# Fitting a minibinder to a PqqD family chaperone

How can one small protein satisfy exposed backbone groups, which need precisely placed hydrogen bonds, while covering hydrophobic side chains, which need a matching shape? This site on the lasso peptide biosynthesis PqqD family chaperone from Paenibacillaceae presents both, where its strands meet its helices.

Target sequence: MSASNLLLTGFVSQCPGNIVSDMDGEKVMLSVQNGKYYNLGETGGRIWDLIGSSTPIAGILSALTAEYEVDHNECKENMLSFLNHLHHHQLITFSNAEGQ

Starting binder: QNPLLIAAGGPEEAARFVAHYKNNPDLAKIVLRAVGRHRAGEAKSGDSESREEAKEFAKKFYDASLELLKDDPEMQKIVEESRDEIFKLINQ

Modelled complex:
Amino acid sequence: MSASNLLLTGFVSQCPGNIVSDMDGEKVMLSVQNGKYYNLGETGGRIWDLIGSSTPIAGILSALTAEYEVDHNECKENMLSFLNHLHHHQLITFSNAEGQ
Amino acid sequence: QNPLLIAAGGPEEAARFVAHYKNNPDLAKIVLRAVGRHRAGEAKSGDSESREEAKEFAKKFYDASLELLKDDPEMQKIVEESRDEIFKLINQ
């Protein structure tokens, strides 16, 4: 319940230690830490590019809804799920601006 | 639009990543070593199913890398050297 609100009000940033490339418009990466290859796709790659430095999650949502013809709530749910998966795989860091 | 998904890649996708760096052999070596060492670590676990899965992944990864780089003898040598090193570790 509260985890989604925390992610929405927080900040995310790329973790270091990944080898990253654009391949045919899709963002792909290899984590040296775990030896796993990830394909973030085209839209996930766009999100990745937006978080090169500490970035408010709400700002990511604004950028995505400005660039794509998508339902706002559907975009928010998909974006948060994606960010949670990135965080679970240790590809991004999360910080709570209120706790900093 | 479709759901945003993160997909852990299979051995063939990881091989495409190696081939993408054919003009940067030092970076390609880092990728090969990272994938191979992770699989070698899993191949040494106590679970026989995990060991066989890791060996199969590594075999497919190196085979796909060699196929993708078949017209690049220098990169083929680099991939073969990594494969030989990793399977030596797996078989210890």

Nothing here is measured: all structures and effects on binding are computed predictions. Each candidate makes one change to the reference, the best design so far.

## The loop along the strand

Problem: Binder A8 lies in the loop that pairs with a target strand, and only grazes target Y37 and Y38. What does A8S do?

Solution: The change is predicted to be tolerated, and the reference stays. Serine brushes target Y37, while binder V35 loses contact with target L30. The added hydroxyl appears to find no useful partner.

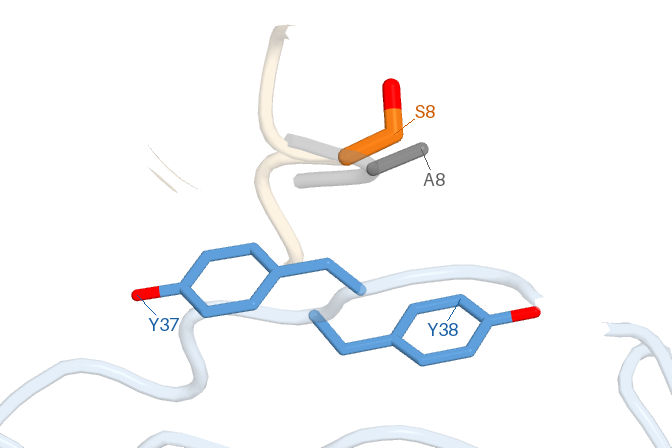
A8S beside target Y37 and Y38, with the old side chain gray, the new one orange and target residues blue. Only one of the repeated predictions is pictured each time, with dashes for its possible hydrogen bonds; the description keeps to bonds found in a majority of the models.

## Helix 1 against the sheet

Problem: Binder F17 rests on a hydrophobic patch of target I19, M23, V28, M29, L30 and Y37. How does F17M fare?

Solution: It ranks about level, so F17 remains. Methionine reaches all these residues except M23, probably because its flexible chain can follow much the same surface.

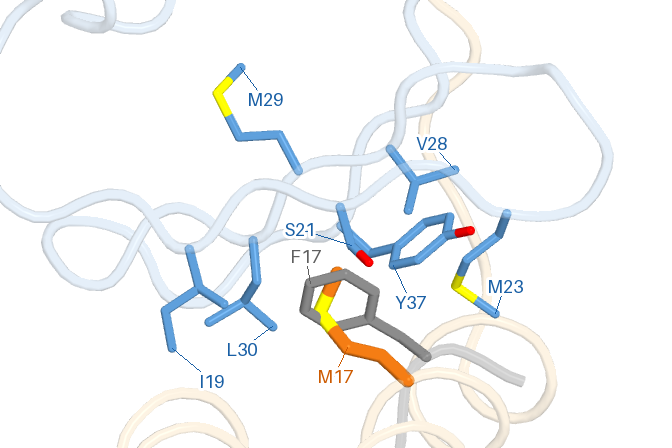
F17M among target I19, M23, V28, M29, L30 and Y37.

Problem: Binder H20 hydrogen-bonds to target S21 and leans on target M23. What follows from H20S?

Solution: The candidate ranks far worse, with no reliable bound pose. Serine can form hydrogen bonds, but is probably too short to replace histidine's bond or its packing.

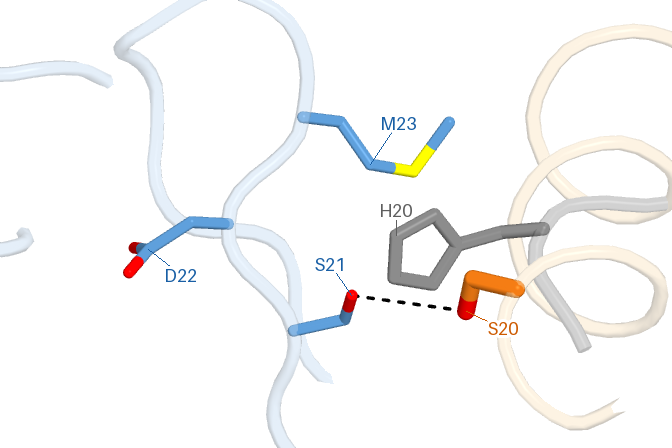
H20S near target S21, D22 and M23.

## The loop between strand and helices

Problem: Binder G9 makes a backbone hydrogen bond with the backbone of target Y37. What happens with G9Y?

Solution: This change is expected to hurt. Its contacts are uncertain, but the strand pairing may depend on glycine's small size or unusual backbone freedom.

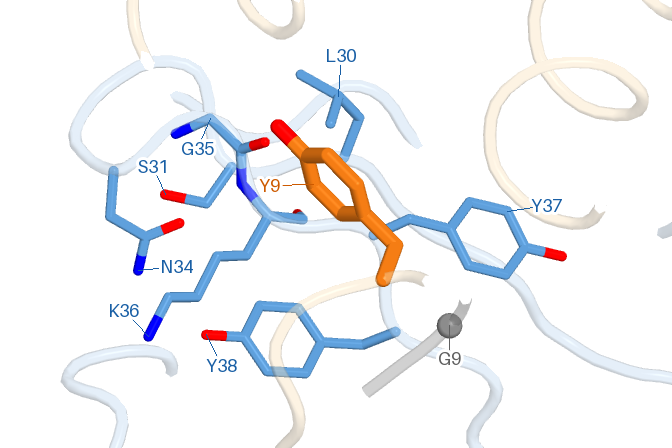
G9Y laid onto the reference pose, near target G35, K36, Y37 and Y38.

Problem: Binder I6 sits among target Y38, L40, H85 and H89. Where does I6W rank?

Solution: It ranks lower, and the binder cannot be placed with confidence. The indole may be too large for this space between strand and helix.

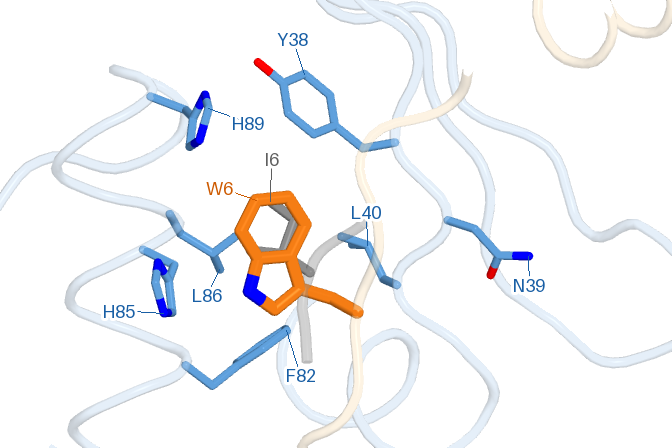
I6W among target Y38, L40, F82, H85 and H89.

Problem: Binder L4 nestles against the target's helical residues T43, I47, N78 and F82. What should we expect of L4V?

Solution: The candidate is expected to be a weaker binder. No dependable pose emerges, though valine, a carbon shorter, plausibly falls short of the surface leucine covers.

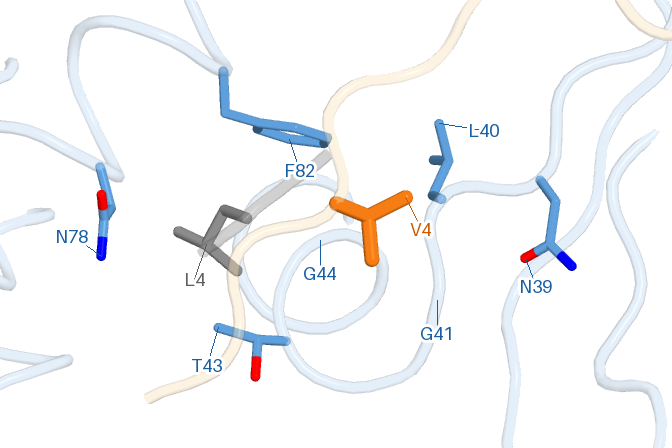
L4V near target T43, N78 and F82.

## Helix 1 around target Y37

Problem: Binder E13 lies against target Y37. How does E13L compare?

Solution: It ranks worse, and its binding geometry is unresolved. Leucine could in principle also pack against a ring, so the contacts do not explain this result.

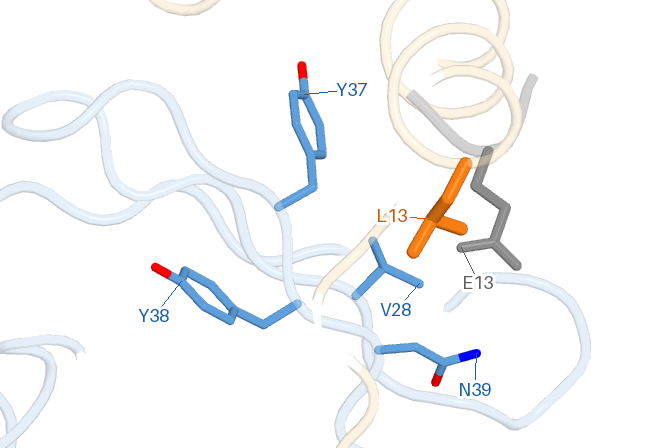
E13L beside target V28, Y37 and N39.

Problem: Binder F17 spans the target patch from I19 to Y37. What does F17I do there?

Solution: The change is predicted to be damaging, and yields no trustworthy pose. Since methionine is tolerated, the likely fault is isoleucine's shorter, beta-branched shape rather than the missing ring.

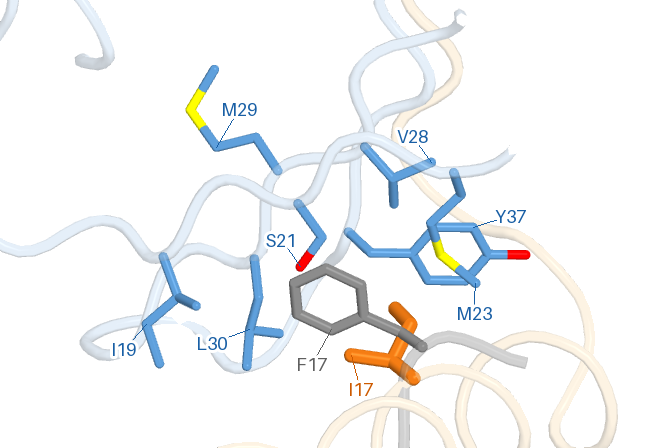
F17I among target I19, M23, V28, L30 and Y37.

## Helix 2 at the target's turn

Problem: Binder H38 touches target N34 and G35 and hydrogen-bonds to the N34 backbone. What is the effect of H38N?

Solution: It ranks better and becomes the reference. Asparagine keeps both packing partners but bonds to the backbone of target Q33 instead, while binder V35 loses contact with target L30. A compact amide may suit this turn better than a ring.

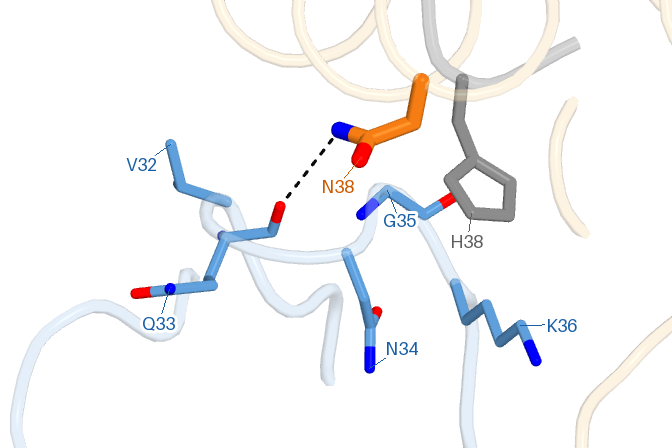
H38N beside target Q33, N34 and G35.

## The amino-terminal stretch

Problem: Binder L5 makes only glancing contact with target N39. How does L5Y fare?

Solution: The change is expected to help and is carried forward. Tyrosine lies against target N39 and G41 and hydrogen-bonds to target E26, although binder I6 gives up a contact with target F82. The ring, the hydroxyl or both could account for the gain.

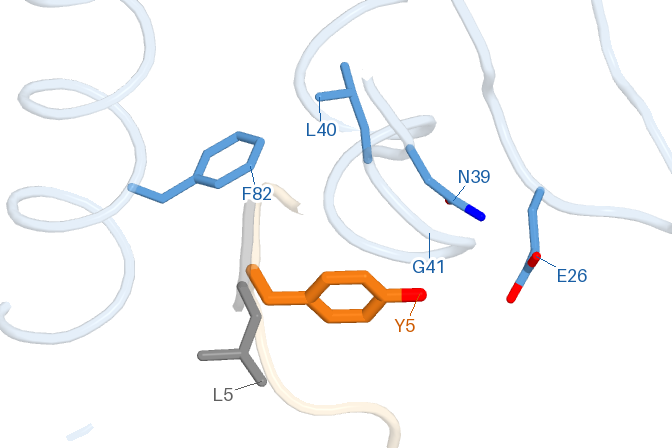
L5Y near target E26, N39 and G41.

Problem: Binder Y5 now engages target E26, N39 and G41. What happens with Y5W?

Solution: The two rank about equally, and Y5 stays. Tryptophan keeps the packing without the bond to target E26, suggesting that a broad aromatic face matters more here than that bond.

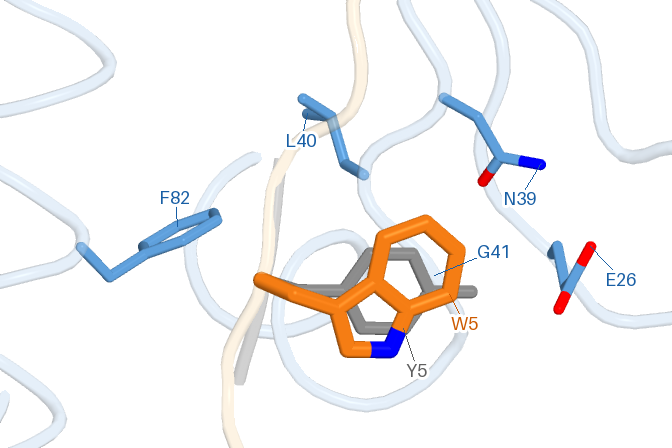
Y5W near target E26, N39 and G41.

Problem: Binder N2, near the start of the loop, has no lasting contact with the target. Where does N2Y rank?

Solution: It ranks alongside the reference and is not kept. Tyrosine reaches target Y68, but a contact from a probably mobile chain end may be worth little.

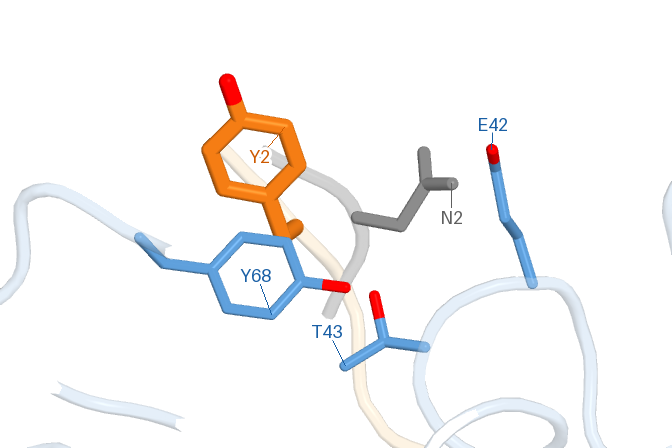
N2Y near target E42, T43 and Y68.

## The patch around target I19

Problem: Binder F17 still covers target I19, M23, V28, M29, L30 and Y37. What does the extra hydroxyl of F17Y do?

Solution: This candidate is expected to be a much weaker binder. Tyrosine keeps those contacts, touches target S21 and bonds to the backbone of target I19. Meanwhile, target S21 trades its hydrogen bond with binder H20 for one with binder Y21. The hydroxyl seems to disturb a favorable polar arrangement, at a cost the new bonds do not repay.

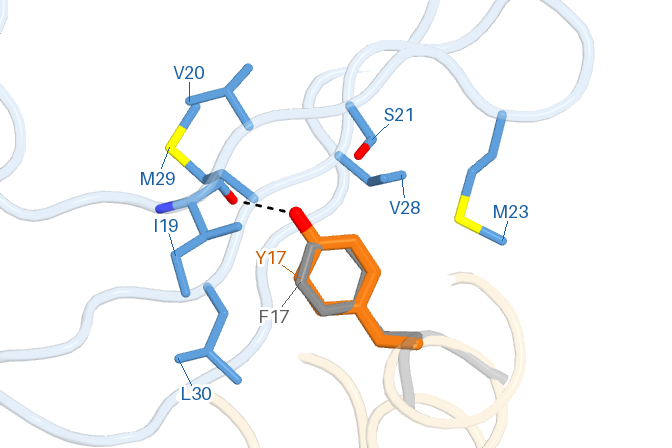
F17Y among target I19, S21, M23, V28 and L30.

Problem: Binder V31, in helix 2, just skims target I19 and L30. What follows from V31I?

Solution: The change is predicted to be advantageous and joins the reference. Isoleucine packs against both residues, and binder Y21 gains a hydrogen bond to the backbone of target V20. The extra carbon probably fills a small gap.

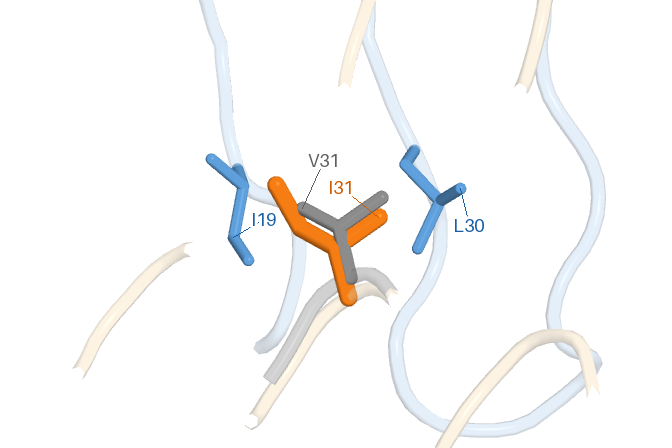
V31I beside target I19 and L30.

## The turn and the adjoining strand

Problem: Binder N38 bonds to the backbone of target Q33 and touches target N34 and G35. How does N38L, similar in size, compare?

Solution: It ranks far lower. Leucine meets target G35 and K36 and makes no hydrogen bond. Binder R39 also loses its bonds to the backbone of target N34 and G35, and binder I31 parts from target L30. A polar side chain, whether histidine or asparagine, apparently anchors this part of helix 2.

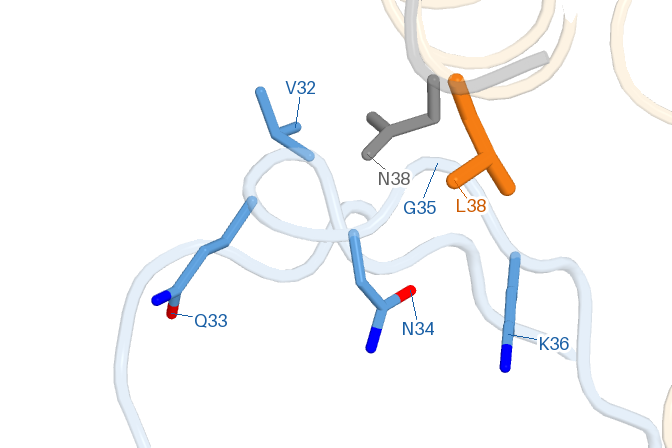
N38L beside target Q33, N34, G35 and K36.

Problem: Binder G9 pairs with target Y37, backbone to backbone. What should we expect of G9I?

Solution: It is predicted to be highly damaging, with no convincing pose. Both isoleucine and tyrosine rank below glycine, which suggests that this stretch of loop cannot accommodate bulk.

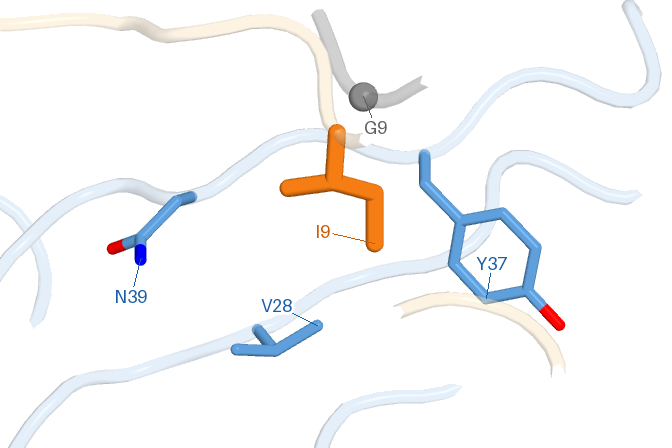
G9I near target V28, Y37 and N39.

Problem: Binder I6 contacts target Y38, L40, H85 and H89. How does I6V fare?

Solution: The change is predicted to be tolerated, and I6 remains. Valine keeps target L40 and H85 and exchanges the other two for F82 and L86, while binder I31 loses contact with target L30. The pocket seems to accept a smaller branched residue more readily than tryptophan.

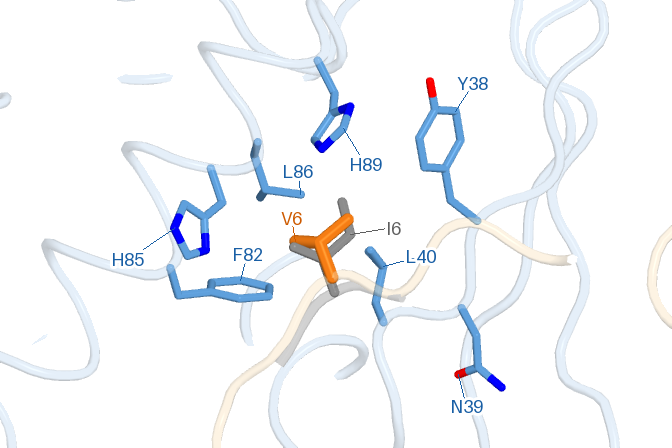
I6V among target L40, F82, H85 and L86.

## The whole interface

The best design carries H38N, L5Y and V31I. It ranks far better than the start, and its interface is predicted with confidence.

Final binder: QNPLYIAAGGPEEAARFVAHYKNNPDLAKIILRAVGRNRAGEAKSGDSESREEAKEFAKKFYDASLELLKDDPEMQKIVEESRDEIFKLINQ

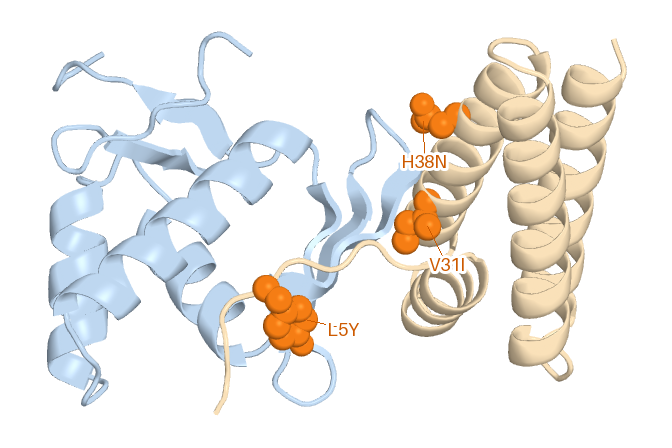
The final complex, with the target pale blue, the binder pale orange and the side chains changed by L5Y, V31I and H38N as orange spheres.

The predictions favor a binder loop whose A7 and G9 pair with the backbone of target N39 and Y37. Along that loop they favor leucine's reach at position 4, an aromatic ring at 5, a modest branched side chain at 6 and glycine at 9.

In the binder's helices, they favor phenylalanine or methionine at 17 and isoleucine at 31 over the hydrophobic patch, with E13 and H20 retained. At the target's turn, they prefer asparagine at binder position 38, bonding to the backbone alongside binder R39.

They argue against bulk at binder position 9, tryptophan at 6, shorter residues at 4 or 20, leucine at 13 or 38, and isoleucine or tyrosine at 17, where even an added hydrogen bond comes with a much lower rank.